The target is peptidoglycan-N-acetylglucosamine deacetylase from Bacteroidota, possibly just one domain of it: MITHIKTNEKIIFLTIDDAPTSESTPQTLEILKYYNVKATFFCIGKNIVENQNIFEKILKDKHSIANHSFSHQNGWRTNTKRYISDVNKGKSLTNSNIFRPPYGKISPLQYLFLYKKNRIVLWTMMVYDFDKKRSLEKDKKLLEKYLQPGSIFIFHDNQKAIDKKNILLPYFIELALKLNFSFEPIDKYIL

The starting design is a 65-residue minibinder: MPEFLDEDGRPFSLAGKVSPEEFEEFLKVLKEEKVPLEFVDELKFFFSPSQLEIIRRYLEELEKQ

A model of the two together, with the target as the first chain:
Amino acid sequence: MITHIKTNEKIIFLTIDDAPTSESTPQTLEILKYYNVKATFFCIGKNIVENQNIFEKILKDKHSIANHSFSHQNGWRTNTKRYISDVNKGKSLTNSNIFRPPYGKISPLQYLFLYKKNRIVLWTMMVYDFDKKRSLEKDKKLLEKYLQPGSIFIFHDNQKAIDKKNILLPYFIELALKLNFSFEPIDKYIL
Amino acid sequence: MPEFLDEDGRPFSLAGKVSPEEFEEFLKVLKEEKVPLEFVDELKFFFSPSQLEIIRRYLEELEKQ
């Protein structure tokens, strides 16, 4: 499983989980366009079906698409056959062999059946934008700590994360650009 | 390598999740699928060093057959 990209170049990988959503993804796309940066969207297949116009906007803005399963099942609570079927349904809707397990939770048996045909991507740093009890100052300090060449960052496009994502994502992009990092789509570096 | 965190902000690890029964089932599947020895390198996220040694020796024995 991939947690970072080996590079000496000042490149980082911004990834957005749980897209597309009507409540959050349009604002994420506005932020990314304002700063002229690209991201990789780990889309939930069910959300693609429900928000096709927003999914088309992600593609039109030339962001990368990756697979976050169809129904966002927890691999530790789902039998292997159902899990693989759900992942493959998400794969057909995203047209991507790049997969991130929902919650980062995958069993060894699920991994065995997926790893040859999929690139399984975790993260270097997951932003806690969904945790309203955590202070923004703590969140900013973690972003600064893990801002290193090849780091993979997760932000979320879900209802819980909207308020903090809209604050932390512009902050992070500005910090990274000030320090001369470029943003790259992950698919160019893991194939 | 930075250690990755779960959604509760705790160190995330897949190691130690697998029960003894699940481990035995996994070994059975490795045999049935004729999984190559180099697959052991993919398993470091799931298993302890002692479990990885057991898996490696099991696959080595299977390749001799």

The site centers on a largely hydrophobic target helix carrying P108, L109, Y111, L112, F113 and Y115, which the binder meets with two helices of its own. The binder's long N-terminal loop reaches across to target loops bearing W76, K105 and W123.

Every structure and binding outcome here comes from computation, not experiment. Each round edits the best design so far, called the reference, and is judged against it.

What does K17M do to a binder loop lysine that rests on target W76? Predicted stability is essentially unchanged, so the starting design remains the reference. Methionine also lies against W76, suggesting that a flexible carbon chain serves here with or without a charge.

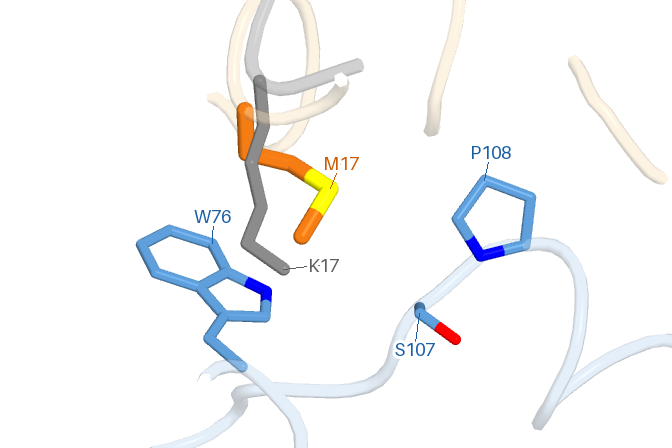
K17M near target W76, S107 and P108, with the old side chain in gray, the new one in orange and target residues in blue. Dashes in these pictures mark polar contacts in a single prediction; only those that persist from model to model count as bonds in the text.

How does F39K fare, replacing a ring in the binder's second helix that touches target Y111, L112 and Y115? The prediction hardly moves, and the edit is set aside. Lysine keeps only Y115, but a new salt bridge between binder E33 and target K116 may compensate.

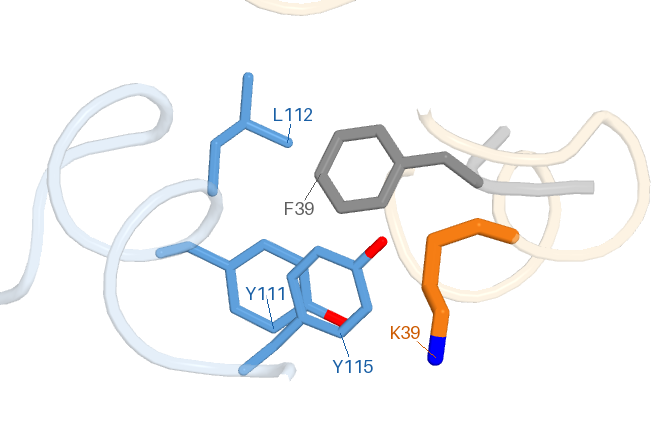
F39K with target Y111, L112 and Y115.

What about E7T, where the binder's loop glutamate leans on target Y103? This too is predicted to be neutral and is not kept. Threonine touches Y103 and adds target M126, so the acid itself seems dispensable.

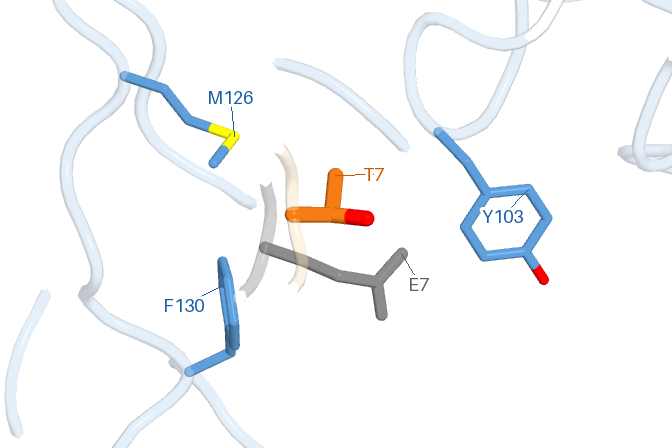
E7T with target Y103, M126 and F130.

What follows from D6L/G9A, at two binder loop positions that only graze target Y128? The pair is predicted to destabilize the complex. A9 reaches target Y146, while L6 finds no lasting partner. The loop may need glycine's flexibility or dislike an exposed leucine, but the two effects cannot be separated.

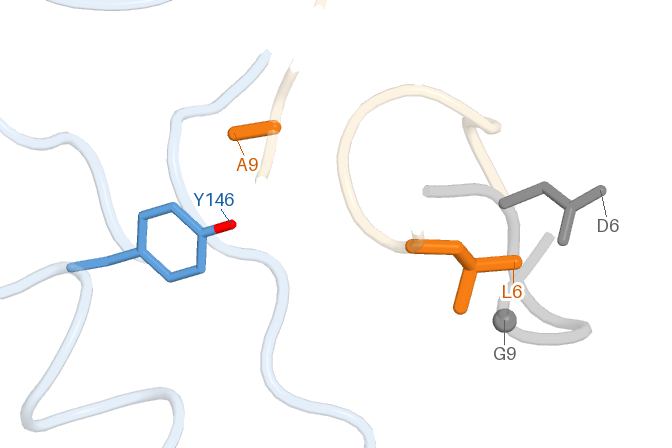
D6L/G9A near target Y146, with the old binder laid onto the new pose.

Where does F12H lead, given that this binder loop phenylalanine sits against target K105? It brings a predicted gain and becomes the new reference. Histidine makes no steady contact, but binder F4 now lies on K105, and binder K34 forms a backbone hydrogen bond with target K116. The benefit is probably indirect, with the loop settling differently once F12 is gone.

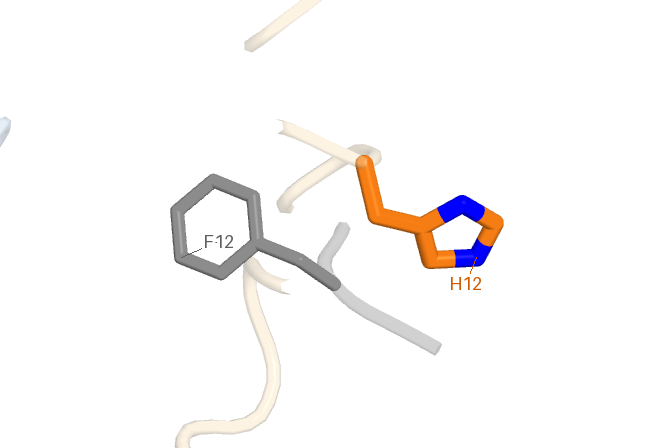
F12H, with the old binder laid onto the new pose and no target residue near enough to draw.

What happens with R10Q, at a binder loop arginine lying against target Y146? The result is a predicted loss. Glutamine has no steady partner, the pose shifts, and binder F4 leaves target W76, G104 and K105. Arginine's reach toward the tyrosine may help position the whole loop.

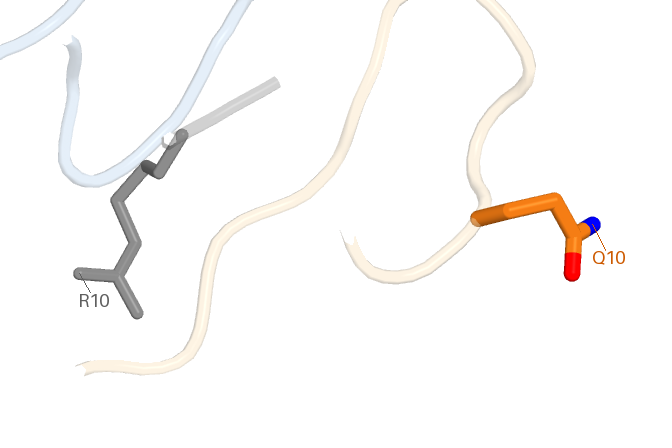
R10Q, with the old binder laid onto the new pose and no target residue in drawing range.

How does the complex take V18A/E42L? Binder V18, in the loop, brushes target P108, while E42 in the second helix packs against target Y111 and hydrogen-bonds to it. Together the edits are predicted to destabilize the complex severely. The pose moves, A18 loses touch with the target, and L42 meets Y111 without the hydrogen bond. That missing bond is a plausible cause, though neither edit is tested alone.

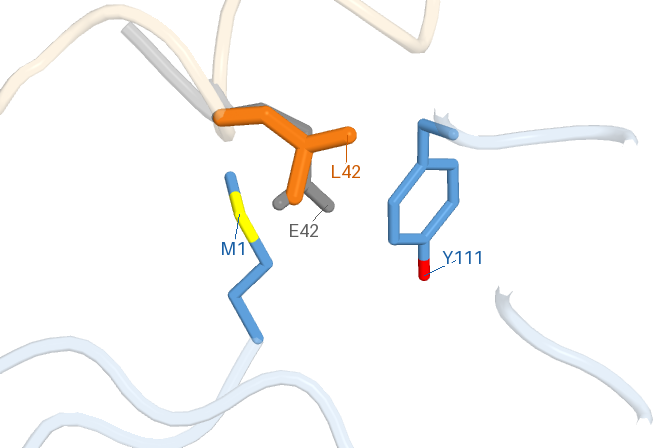
E42L with target M1 and Y111, the old binder laid onto the new pose.

What is the effect of F46L, where a ring in the binder's second helix contacts target M1, I106, S107, P108 and Y111? A large predicted loss follows. Leucine keeps M1, P108 and Y111 but misses I106 and S107, so it apparently cannot fill the space the ring occupies.

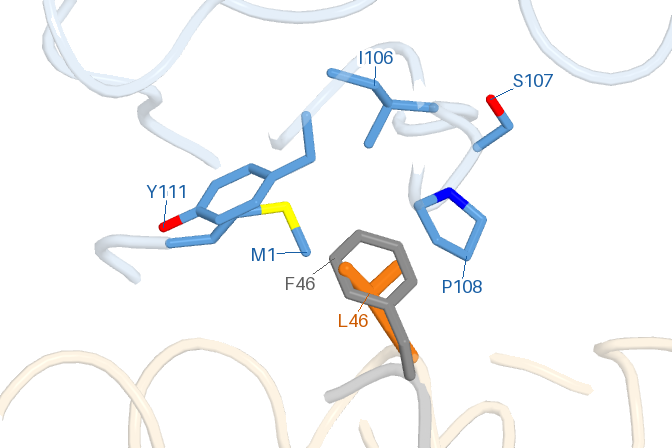
F46L with target M1, I106, S107, P108 and Y111.

What comes of R10L/F26Y? Binder R10 lies on target Y146, and F26 in the first helix covers target P108, L109 and L112. The predicted loss is again large. Leucine still touches Y146, while tyrosine gives up L112. Removing the charge and adding a hydroxyl could each contribute.

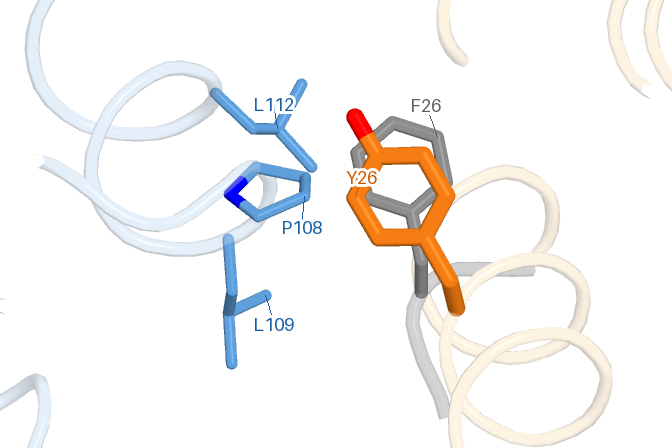
F26Y, from the R10L/F26Y pair, with target P108, L109 and L112.

And E25L/F26Y, which pairs the same ring edit with one at a neighboring binder glutamate that skims target L109? The combination is predicted to destabilize the complex. L25 finds no steady contact, and Y26 hydrogen-bonds to the backbone of target P108 but leaves L109 and L112. The new bond may be poor payment for the lost hydrophobic packing.

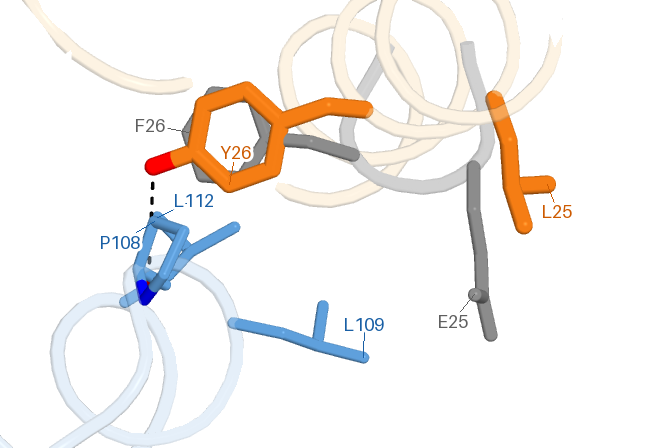
E25L/F26Y with target P108, L109 and L112.

How does V29I play out, where the binder's first helix meets target L109, L112 and F113? It yields a predicted loss. Isoleucine, though larger, touches only L109, which hints that there is little room for extra bulk between the helices.

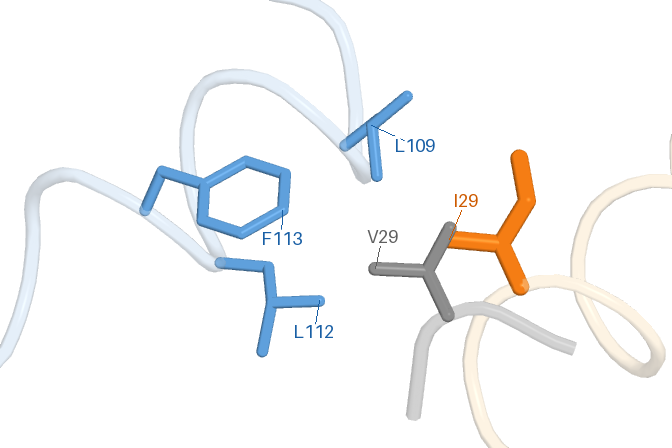
V29I with target L109, L112 and F113.

What does D8F change? In the reference, this binder loop aspartate forms a salt bridge with target K145, hydrogen-bonds to Y146, and packs against L142 and Y146. Predicted stability falls. Phenylalanine trades all of that for a contact with target K138, the pose shifts, and binder F4 slips off target W76, G104 and K105. The acid likely pins the loop in place.

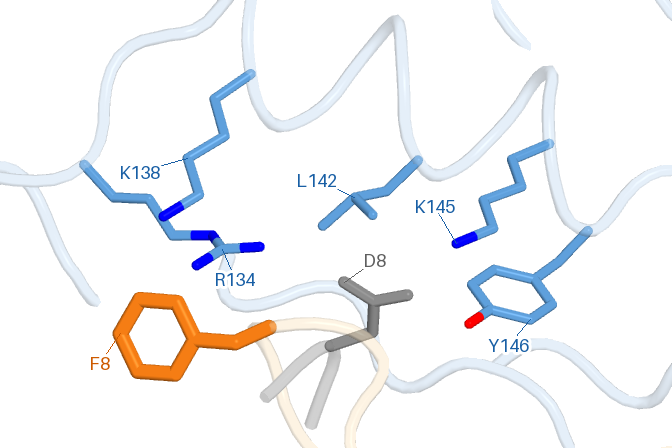
D8F with target R134, K138, L142, K145 and Y146.

What about L5K, at a binder loop leucine resting on target W123? The edit is predicted to destabilize the complex. Lysine leaves W123 and only brushes target Y128, and binder F4 again loses W76, G104 and K105. New polar contacts from binder D6 and E7 apparently cannot replace the packing against these residues.

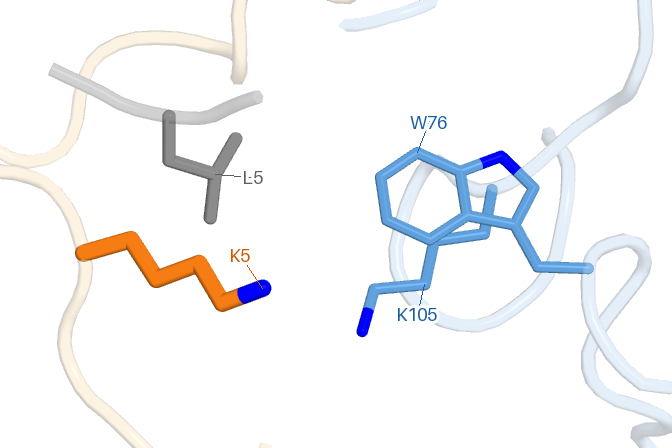
L5K with target W76 and K105, the old binder laid onto the new pose.

What does F26Y do alone, at the binder ring covering target P108, L109 and L112? By itself it gives a predicted loss. Tyrosine hydrogen-bonds to the P108 backbone but loses L112, and binder V29 parts from target L112 and F113. Y26 misses L112 in all three variants that carry it, suggesting that the hydroxyl displaces the ring. The steeper loss with R10L implies that the leucine adds a cost of its own.

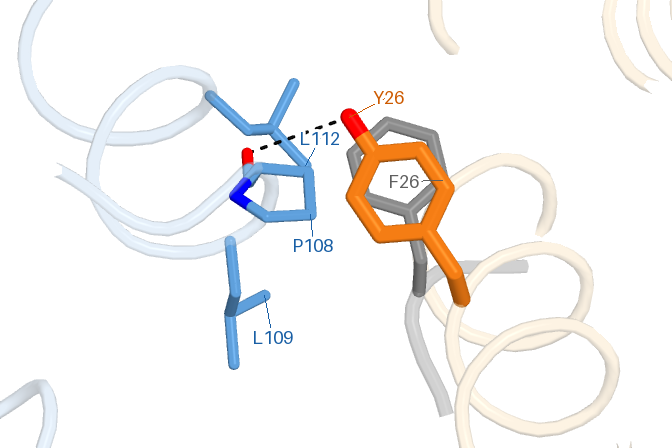
F26Y with target P108, L109 and L112.

How does F4P fare, where the binder's loop ring touches target W76, G104, K105 and W123? The complex comes out less stable in the prediction. Proline retains only W76 and K105, probably because its small ring cannot span the patch.

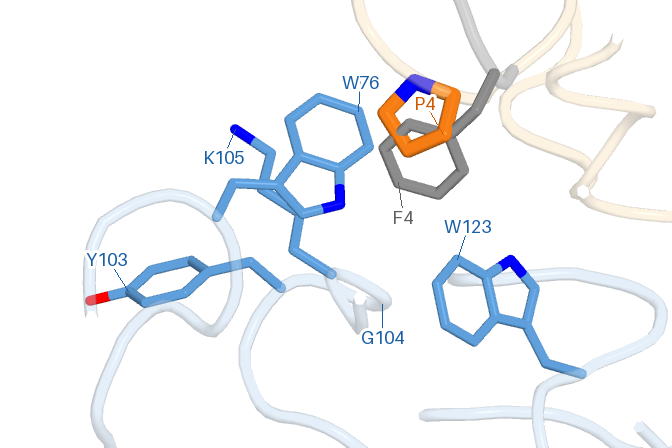
F4P with target W76, Y103, G104, K105 and W123.

What results from V29A/V35A? Binder V29 packs against target L109, L112 and F113, while V35, between the binder's helices, grazes L112 and Y115. There is no appreciable predicted change, and the reference stands. Both alanines make only glancing contact, so the valines seem to contribute little.

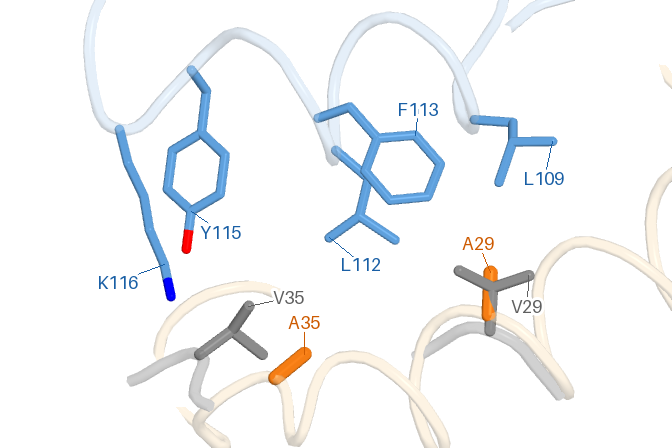
V29A/V35A with target L109, L112, F113, Y115 and K116.

And L14M/V29A, combining that edit at the target's L109, L112 and F113 with one at a binder loop leucine on target W76? The pair is predicted to stabilize the complex and becomes the reference. M14 stays on W76, A29 skims its three neighbors, and binder F26 loses target L109. The contacts do not explain the gain. Flexible methionine may fit the tryptophan better, but no variant isolates it.

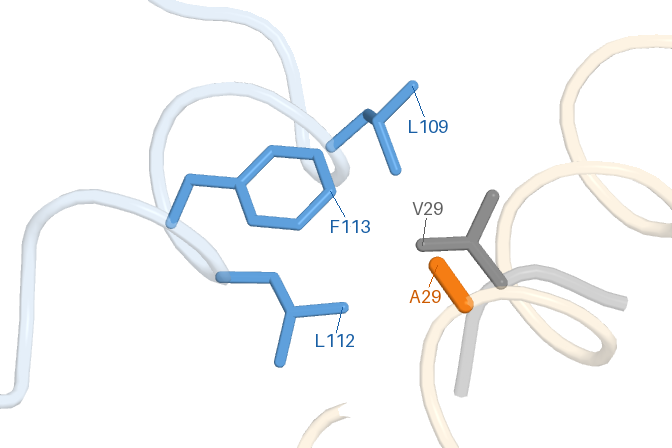
V29A, from the L14M/V29A pair, with target L109, L112 and F113.

What happens with F46I, at the binder ring that contacts target M1, I106, S107, P108 and Y111? It is predicted to destabilize the complex sharply. Like leucine, isoleucine misses I106 and S107, and binder F45 also loses target M1 and L122. Hydrophobicity alone seems insufficient without the ring's size and flat shape.

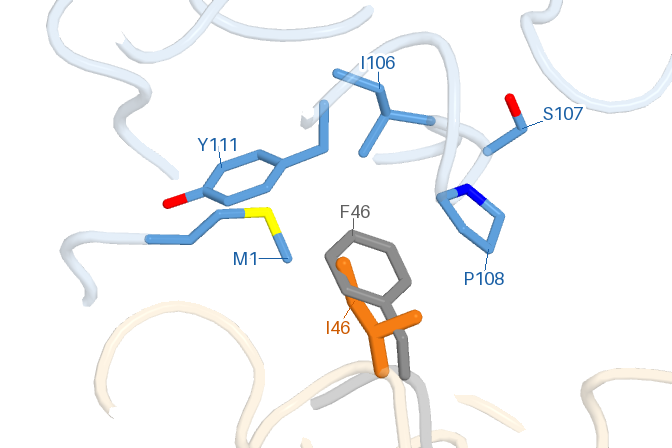
F46I with target M1, I106, S107, P108 and Y111.

The best design overall carries F12H/L14M/V29A, a large predicted gain over the start, and its interface is modelled with confidence: MPEFLDEDGRPHSMAGKVSPEEFEEFLKALKEEKVPLEFVDELKFFFSPSQLEIIRRYLEELEKQ

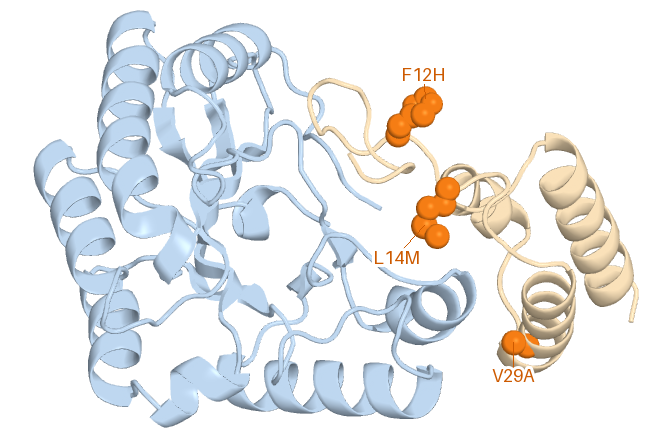
The final complex, with the target in pale blue, the binder in pale orange and side chains that differ from the start as orange spheres.

What does this target want from a binder? The predictions favor phenylalanine at three binder positions: F46 against target I106 to P108, F26 on target P108 and L112, and F4 across target W76, G104, K105 and W123. In the loop, they favor a hydrophobic L5 on target W123, an acidic D8 facing target K145 and Y146, and R10 beside Y146. Histidine is preferred to phenylalanine at binder position 12, and M14 with A29 is favored as a pair. Binder E42, with its hydrogen bond to target Y111, looks worth keeping, as does G9, though both were changed only alongside other edits.

Binder positions 7, 17 and 39 appear more forgiving. The predictions argue against leucine or isoleucine at 46, a hydroxyl at 26, extra bulk at 29, and loop edits that remove its polar anchors or its packing on the target's tryptophans.